The target is the Cupin 2 conserved barrel domain protein from Sphaerobacteraceae.

Target sequence: MEREMTVVDLAELAASGGSGAIFARETADLDLNLVRFAPGSGVGEHVNREVDVAVIVLDGEGVLTVDGAEHPLRAGRATIIPKGVRRAIRATGDVPLVYVTVHRRRRRLWPSTPDRQA

Starting minibinder sequence: QNYKRYLFDFASGTKIELKQISPNIYKFRARGQEYILVLDDKGEVAALFRLADVDEEDIIRKYKRKYEVKLNLKLIKEFLEEWLKDYIG

The predicted pose of the binder on its target:
Amino acid sequence: MEREMTVVDLAELAASGGSGAIFARETADLDLNLVRFAPGSGVGEHVNREVDVAVIVLDGEGVLTVDGAEHPLRAGRATIIPKGVRRAIRATGDVPLVYVTVHRRRRRLWPSTPDRQA
Amino acid sequence: QNYKRYLFDFASGTKIELKQISPNIYKFRARGQEYILVLDDKGEVAALFRLADVDEEDIIRKYKRKYEVKLNLKLIKEFLEEWLKDYIG
């Protein structure tokens, strides 16, 4: 299968608005998401059990909470959130928080096969 | 055709519409990608595939059941909500 490549302008995409993952691209190896949250919004506490997640902040301010510890986010900051930890991200400040997530593509989201067939 | 559709709204602003394609198999689109959701005999999620990674007809042939499965909508929504969070943090 021919592999398609596009170059996107993340700043232009973020300026268009929207909430949560406003742009996504998946390949065989990687999953990339552009994420936008207005001040005061974000993603609540959860655990990603399968993959480590790189977070790269492009604009705005926020807080990453990992197992109760707070880490300020702002443009230019990045981290890799290990799988298995409790995490949350909240936008703060007076402009939207914009960041990119990148993680390994899961080959099969849930590899289980149904136990029975009728 | 009387195959069913179920619309879910999530706190992130995402909407997911499950579109039935067999008695126990549904398709949906999220974030520009299509997925195939397979339910077990209790109406709970048994498998989730990216359409780009599989042959849709092969999945249907391998996993479809003869008879309709009663959906556990609460548990399906809970699964999808947690799954969506994986994309954004």
């Amino acid at each position: 299968m021919e592999r398609e490549m596009t170059v996107v302008d993340l700043a232009e995409l973020a300026a268009s608005g929207g909430s949560g993952a406003i742009f996504a691209r998946e390949t065989a190896d990687l999953d990339l998401n552009l994420v936008r949250f207005a001040p005061g919004s974000g993603v609540g506490e959860h655990v990603n059990r399968e993959v480590d997640v790189a977070v790269i902040v492009l604009d705005g301010e926020g807080v990453l909470t990992v197992d109760g510890a707070e880490h300020p986010l702002r443009a230019g900051r990045a981290t890799i959130i290990p799988k298995g930890v409790r995490r949350a991200i909240r936008a703060t400040g007076d402009v939207p928080l914009v960041y990119v997530t990148v993680h390994r593509r899961r080959r099969r989201l849930w590899p289980s096969t149904p136990d029975r067939q009728a | 055709q009387n195959y069913k559709r179920y619309l879910f709204d999530f706190a992130s602003g995402t909407k997911i519409e499950l579109k039935q394609i067999s008695p126990n198999i549904y398709k949906f689109r999220a974030r520009g990608q299509e997925y195939i959701l397979v339910l077990d005999d209790k109406g709970e999620v048994a498998a989730l595939f990216r359409l780009a990674d599989v042959d849709e007809e092969d999945i249907i042939r391998k996993y479809k059941r003869k008879y309709e499965v009663k959906l556990n909508l609460k548990l399906i929504k809970e699964f999808l909500e947690e799954w969506l969070k994986d994309y954004i943090g």

Every structure and binding outcome here was predicted by computation, and none was measured.

## Mutant 1: Arg31→Asn + Phe79→Leu

The first mutant changed the binder's Arg31, in a loop, and Phe79, in helix 2. Neither had assignable contacts, because the starting design, the first template, could not be placed reliably on the target.

Think of Arg31→Asn + Phe79→Leu as neutral for predicted binding. The mutant's placement was just as uncertain, and the template stayed.

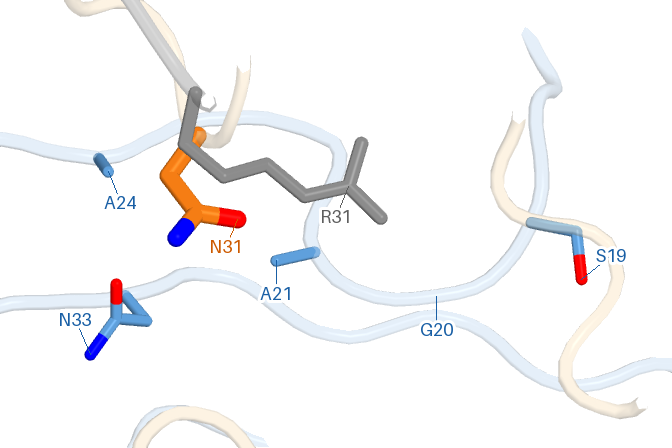
Arg31→Asn near target Ser19, Gly20, Ala21, Ala24 and Asn33, with the old side chain gray, the new one orange and target residues blue. Throughout, dashed lines are the polar contacts of just the one model drawn; a bond that most other predictions lack is treated as absent in the text.

## Mutant 2: Leu75→Lys

Binder Leu75, in helix 2, likewise had no known partner. The change to lysine had a predicted effect on the binder's hold of neither tightening nor loosening it. Trading a hydrophobic side chain for a charged one did not settle the complex, and the mutation was dropped.

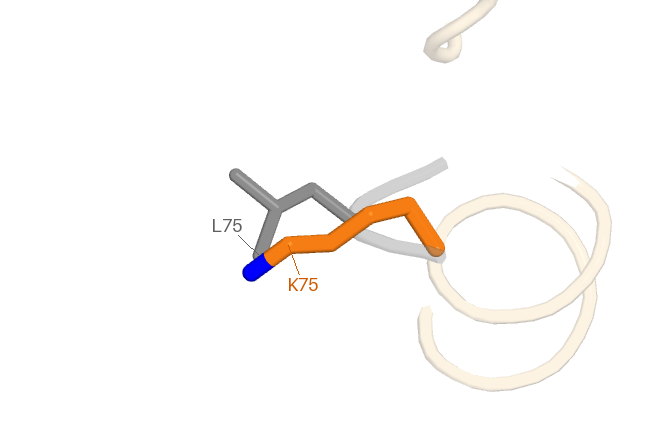
Leu75→Lys, with no target residue close enough to draw.

## Mutant 3: Leu48→Met

Binder Leu48 lay in strand 5, its contacts also undefined. The computed verdict on Leu48→Met was unchanged binding. The more flexible side chain brought no dependable binding mode, so leucine remained.

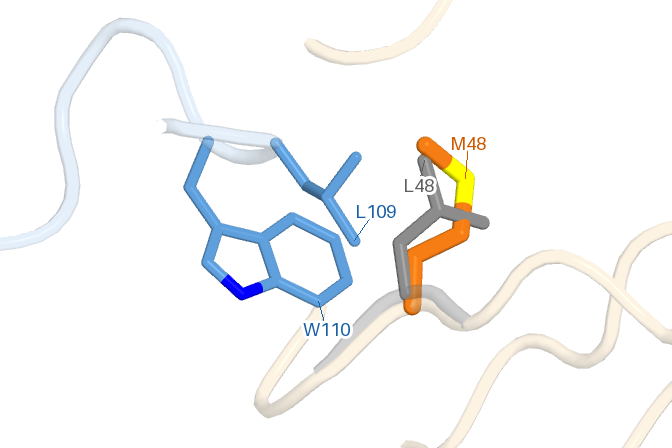
Leu48→Met near target Leu109 and Trp110, with the old binder overlaid on the new pose.

## Mutant 4: Arg31→Ile

Binder Arg31, still without defined contacts, became a branched hydrophobic residue. The modelled complex bearing Arg31→Ile was likely no different in strength from the template's, which was kept. With the binder still unplaced, the tie said little about what this position needed.

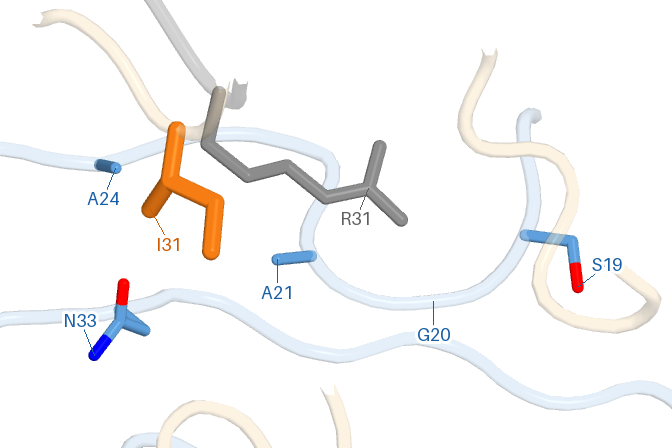
Arg31→Ile near target Ser19, Gly20, Ala21, Ala24 and Asn33.

## Mutant 5: Ile88→Met

Binder Ile88 sat in the C-terminal loop, with no established partners. Compared with the template, Ile88→Met was predicted to enhance affinity, and the mutant became the new template.

The binder now had a credible position. Met88 nestled against target Gly20, Val35, Phe37 and Val43 and made a backbone hydrogen bond to Tyr99. Isoleucine branches right beside the backbone, so the unbranched methionine may have fitted this hydrophobic pocket more easily.

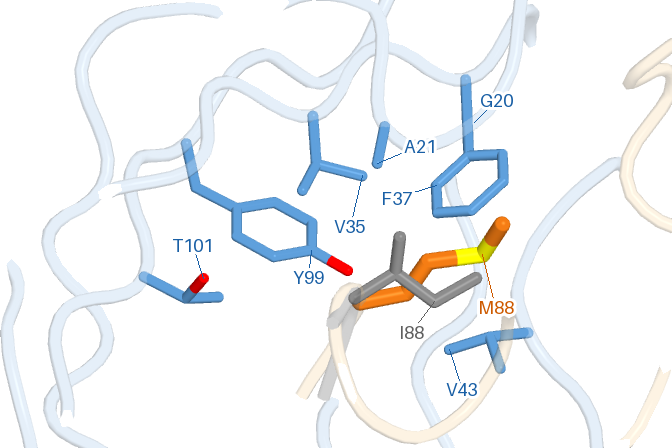
Ile88→Met among target Gly20, Ala21, Val35, Phe37, Val43, Tyr99 and Thr101.

## Mutant 6: Tyr63→Phe

Binder Tyr63, in helix 1, only grazed target Asp115. In the model, Tyr63→Phe probably made no difference to binding. Phe63 had no lasting contact with the target, suggesting that the hydroxyl had contributed little. The template stayed.

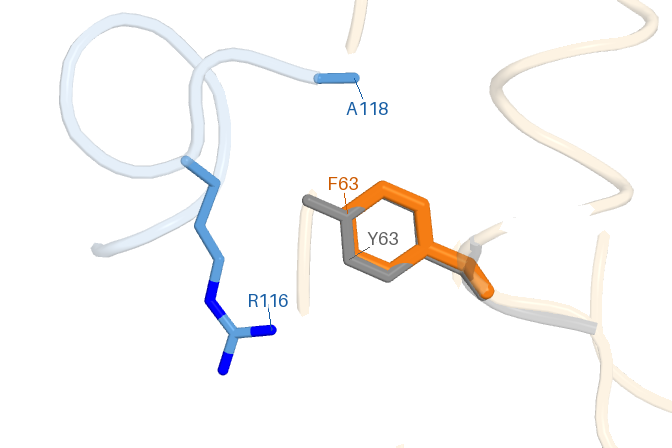
Tyr63→Phe near target Arg116 and Ala118, with the old binder overlaid on the new pose.

## Mutant 7: Leu48→Ser + Arg65→Gln + Met88→Leu

Binder Leu48 brushed target Leu109, Trp110 and Pro111, the loop residue Arg65 had no regular partner, and Met88 occupied the pocket. Think of these mutations together as leaving predicted binding level; they were not kept.

Ser48 packed against and hydrogen-bonded to target Trp110, while Gln65 stayed free. Leu88 kept methionine's contacts and added target Ala21, suggesting that the pocket also accepted leucine. Elsewhere, binder Thr14 lost its hydrogen bond to target Ser19, and binder Arg31 and Gln33 lost theirs to Ala24. Gains and losses may have cancelled.

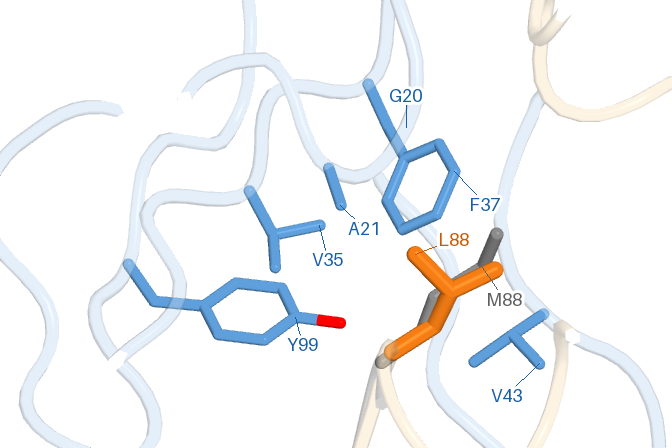
Met88→Leu among target Gly20, Ala21, Val35, Phe37, Val43 and Tyr99.

## Mutant 8: Asp86→Gln

Binder Asp86, in helix 2, made backbone hydrogen bonds to target Asn48 and Arg106 and leaned on Arg106. With the change to glutamine, the binder's computed hold became tighter, and this mutant took over as the template.

Gln86 packed against both target residues and added a side-chain hydrogen bond to Arg106, although the backbone bond to Asn48 dropped out of this model. A longer, neutral amide apparently suited the site better than a short carboxylate.

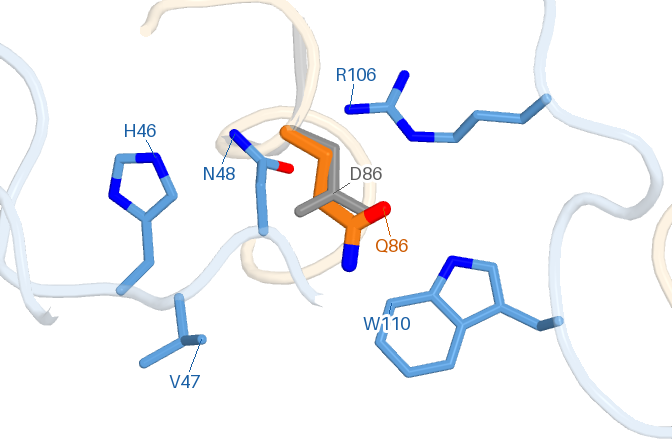
Asp86→Gln near target His46, Val47, Asn48, Arg106 and Trp110.

## Mutant 9: Arg31→Tyr

In the template, binder Arg31 formed salt bridges with target Glu26 and Asp31, hydrogen-bonded to Asn33, paired backbones with Ala24, and rested on Ala21 and Ala24. The predicted verdict on Arg31→Tyr was reduced binding, so arginine stayed.

Tyr31 retained only the packing on Ala21. Binder Tyr87 also lost its contacts with target Asp31, Asn33 and Thr101. A neutral ring could not pair with the acidic patch, and its arrival seemingly unsettled the neighbouring interface. Position 31 evidently mattered once the binder had a defined place.

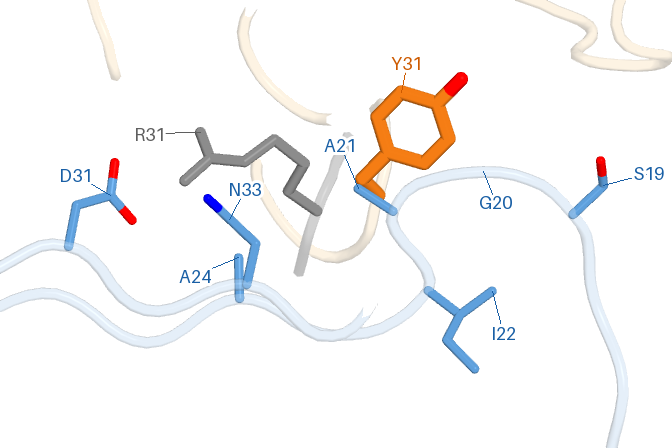
Arg31→Tyr near target Ser19, Gly20, Ala21, Ile22, Ala24, Asp31 and Asn33.

## Mutant 10: Ser12→Phe + Phe49→Glu + Leu75→Lys

The binder's loop residue Ser12 made a backbone hydrogen bond to target Ser19. Binder Phe49, in strand 5, skimmed target Leu109, and Leu75 had no persistent contact. The modelled complex bearing these mutations was likely tighter than the template's, and all were carried forward.

Phe12 kept the backbone bond and packed on target Phe37, Glu49 formed a salt bridge with target Arg108, and Lys75 remained unengaged. Binder Gln33 gained a hydrogen bond to target Glu26 and binder Ala47 met Trp110, though binder Asp53 came near the like-charged Glu26. The aromatic packing and the new charge pair were plausible contributors, but neither was tested alone.

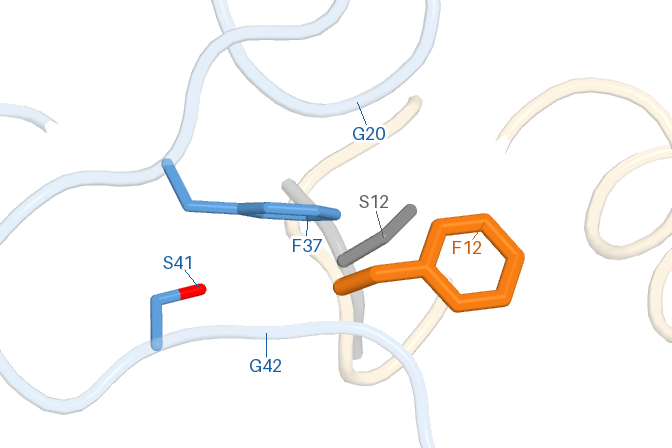
Ser12→Phe near target Gly20, Phe37, Ser41 and Gly42.

## Mutant 11: Phe79→Leu

Binder Phe79 had no consistent target contact in this template. Against that background, Phe79→Leu was predicted to preserve affinity, and it was not adopted.

Leu79 packed on target Trp110, and binder Tyr35 reached Leu109. However, the binder's Gln33, Ala47 and Glu49 lost their respective links to target Glu26, Trp110 and Arg108. Contacts seemed to have been exchanged without net benefit.

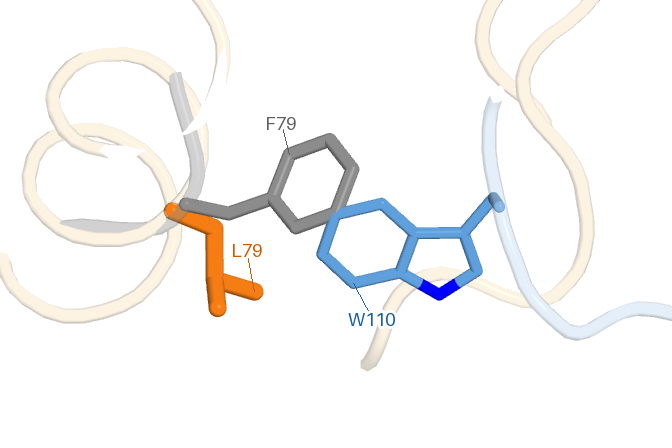
Phe79→Leu beside target Trp110.

## Mutant 12: Ala47→Asp + Arg50→Tyr + Trp83→Phe

In the binder's strand 5, Ala47 touched target Trp110, while Arg50 formed a salt bridge with Glu26 but lay near the positive Arg105. Binder Trp83, in helix 2, had no stable contact. By the prediction, the combination probably left binding as it was, so the template stayed.

Asp47 lost touch with the target, Tyr50 only brushed Glu26 and Leu109, and Phe83 packed on Leu109. Binder Gln33 switched from target Glu26 to the Ala24 backbone, and binder Glu49 lost its salt bridge. Relief of like-charge crowding at binder positions 50 and 53 may have offset the lost attractions.

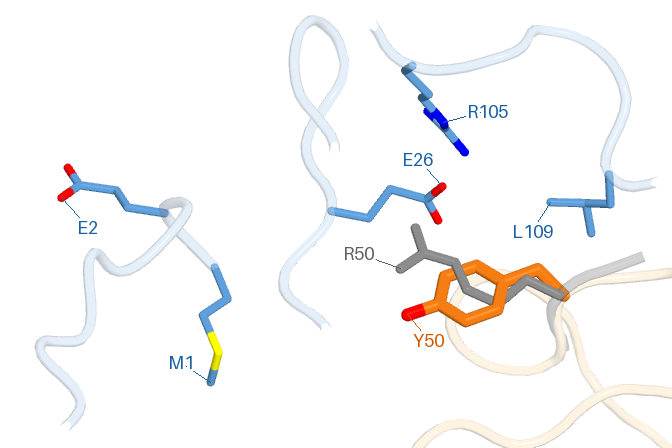
Arg50→Tyr near target Met1, Glu2, Glu26, Arg105 and Leu109.

## Mutant 13: Arg31→Lys + Glu49→Asp + Tyr87→Trp

Binder Arg31 held the acidic patch, and Glu49 paired with target Arg108. Binder Tyr87, in helix 2, packed on target Asp31, Asn33 and His103, with a backbone hydrogen bond to Thr101. Think of this set as a large downgrade to predicted binding; it was discarded.

Lys31 still bridged to target Glu26 but lost the bonds to Asp31, Asn33 and Ala24. The shorter Asp49 lost Arg108, while Trp87 kept tyrosine's partners. Binder Gln86 traded its side-chain bond with target Arg106 for one to the Val47 backbone. Both charges were conserved, so reach and shape probably mattered: lysine lacks arginine's broad, multi-donor tip. No single mutation could be blamed, however.

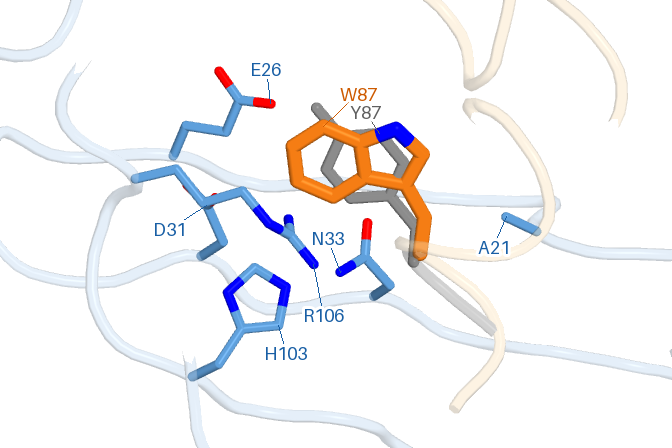
Tyr87→Trp near target Ala21, Glu26, Asp31, Asn33, His103 and Arg106.

## Mutant 14: Glu82→Ala

Binder Glu82, in helix 2, made only glancing contact with target His46. The change to alanine left the binder's predicted hold neither tighter nor looser. Ala82 made no regular contact, suggesting that the glutamate had been dispensable. The template was unchanged.

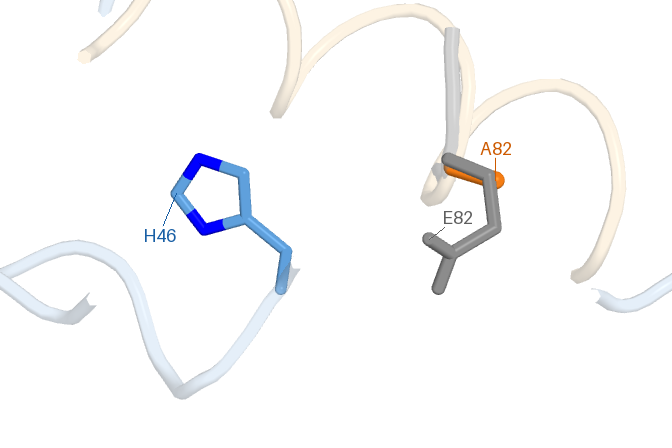
Glu82→Ala beside target His46.

## Mutant 15: Gly89→His

Gly89, the binder's last residue, made a backbone hydrogen bond to target Arg87. The computed verdict on Gly89→His was reduced binding, and glycine was retained.

His89 kept that bond and packed on target Val43, His46, Arg87, Ala88 and Ile89. Binder Phe12 and Tyr63 also gained contacts, with target Val43 and Trp110 respectively. These additions did not explain the decline, though a bulky polar ring may have been costly to fit where glycine had sat.

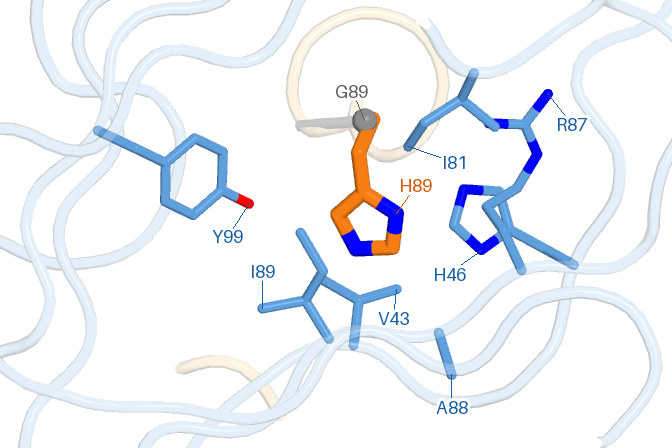
Gly89→His among target Val43, His46, Ile81, Arg87, Ala88, Ile89 and Tyr99.

## Mutant 16: Gln86→Glu

In this template, binder Gln86 packed on target Asn48 and Arg106, made backbone hydrogen bonds to both, and bonded to Arg106 through its side chain. The modelled complex bearing Gln86→Glu was likely looser than the template's, so glutamine stayed.

Glu86 kept the packing and backbone bonds and formed a salt bridge with Arg106. That looked attractive, but stripping water from a carboxylate can cost more than a salt bridge repays. Such a penalty would also fit glutamine's earlier advantage over aspartate.

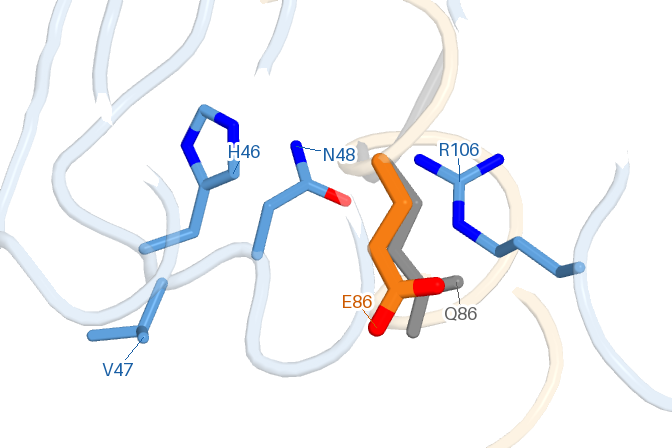
Gln86→Glu near target His46, Val47, Asn48 and Arg106.

## Mutant 17: Phe12→His + Gln86→Leu

Binder Phe12 rested on target Phe37 and bonded to Ser19, while Gln86 engaged Asn48 and Arg106. Compared with the template, this pair of mutations was predicted to reduce affinity, and it was set aside.

His12 kept the backbone bond but lost Phe37. Leu86 retained the packing and backbone bonds but could not offer Arg106 a side-chain hydrogen bond. Binder Gln33 also let go of target Glu26. Either mutation could have been responsible.

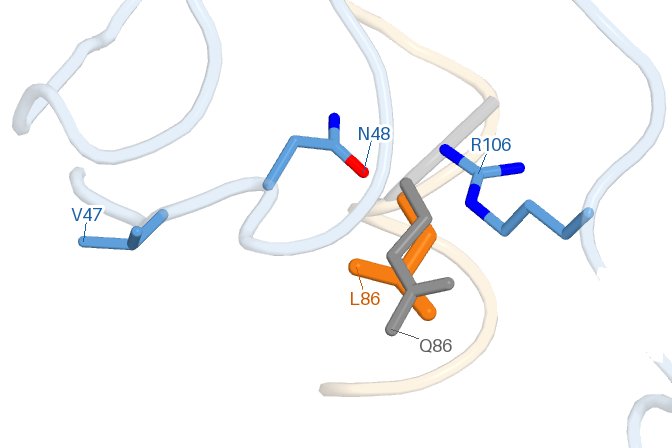
Gln86→Leu near target Val47, Asn48 and Arg106.

## Mutant 18: Trp83→Leu + Tyr87→Ser

Binder Trp83 had no firm partner, whereas the Tyr87 ring lay against target Asp31, Asn33 and His103. According to the model, Trp83→Leu + Tyr87→Ser probably impaired binding, and the template stayed.

Leu83 just reached target Leu109, and Ser87 kept only the backbone bond to Thr101. The binder's Gln33, Ala47 and Met88 lost contact with target Glu26, Trp110 and Ala21 respectively. Removing the tyrosine ring was the likelier cause, though it was not isolated.

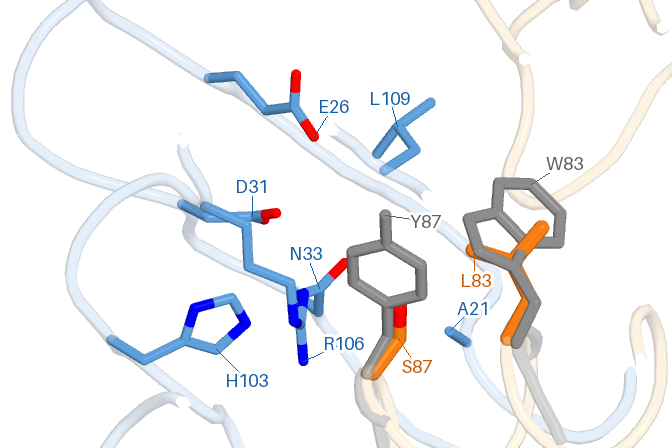
Tyr87→Ser and Trp83→Leu near target Ala21, Glu26, Asp31, Asn33, His103, Arg106 and Leu109.

## Mutant 19: Phe10→Leu + Leu51→Ala

Neither binder Phe10, in strand 1, nor Leu51, in a loop, had sustained contact with the target. Think of Phe10→Leu + Leu51→Ala as an upgrade to predicted binding; the mutant became the template.

The new residues did not engage the target either. Instead, binder Tyr35 packed on target Leu109, and binder Arg50 packed on Arg105 and hydrogen-bonded to the Arg106 backbone. The binder's Arg31, Gln33 and Glu49 gave up their respective packing on target Ala21, hydrogen bond to Glu26 and salt bridge to Arg108. The smaller side chains may have let the binder settle differently, but the contacts gave no direct explanation.

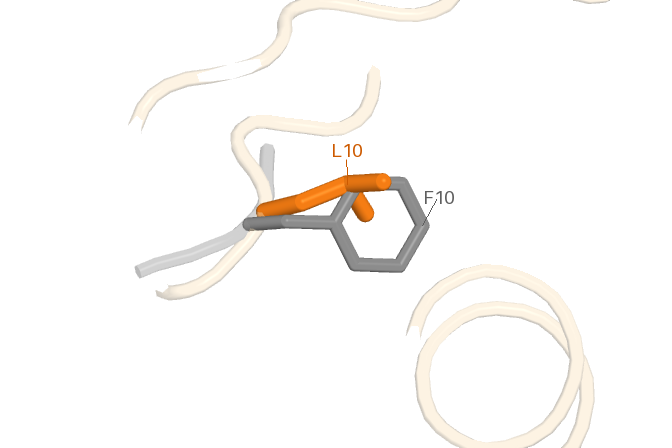
Phe10→Leu, with no target residue close enough to draw.

## The resulting binder and its target

Mutant 19 was the best design overall, with a confidently modelled interface and far better predicted binding than the start. It carried Phe10→Leu + Ser12→Phe + Phe49→Glu + Leu51→Ala + Leu75→Lys + Asp86→Gln + Ile88→Met.

Final sequence: QNYKRYLFDLAFGTKIELKQISPNIYKFRARGQEYILVLDDKGEVAALERAADVDEEDIIRKYKRKYEVKLNLKKIKEFLEEWLKQYMG

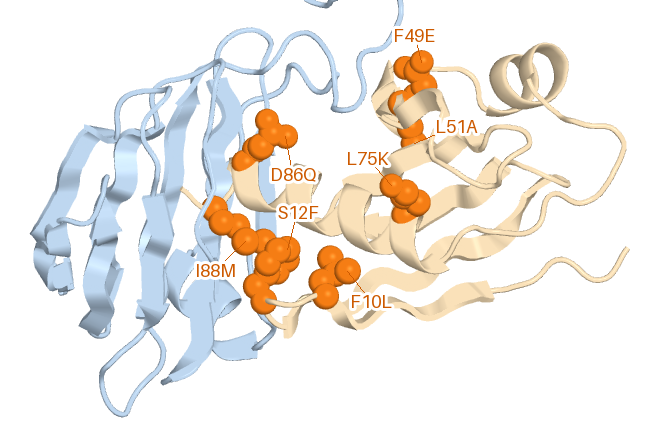
The final complex, with the target pale blue, the binder pale orange and side chains that differ from the start as orange spheres.

The predictions favored an interface built around the binder's C-terminus, where residues 85 to 89 made backbone hydrogen bonds to target His46, Asn48, Arg106, Thr101, Tyr99 and Arg87. Position 88 suited a hydrophobic side chain, methionine or possibly leucine, in the pocket lined by target Gly20, Ala21, Val35 and Val43. Position 87 appeared to need an aromatic ring against target Asp31, Asn33 and His103, with tyrosine the best-supported choice. Neutral glutamine did best at 86, and glycine beat histidine at 89.

Beyond that segment, the models favored arginine at binder position 31, facing target Glu26, Asp31 and Asn33. Binder Phe12 and Thr14 bonded to target Ser19, while the binder's Tyr35, Val45, Leu48 and Phe79 offered hydrophobic surface to target Leu109, Trp110 and Pro111. Binder Arg50 and Asp53 paired with target Glu26 and Arg105 respectively, though Arg50 seemed replaceable. The contacts of binder Phe12 with target Phe37 and of binder Glu49 with target Arg108 did not persist in the final model, making them less certain requirements.

The predictions argued against an acid at binder position 86, a bulky histidine at 89 and, less directly, a small residue at 87. Above all, they favored keeping Arg31, whose network neither tyrosine nor lysine reproduced.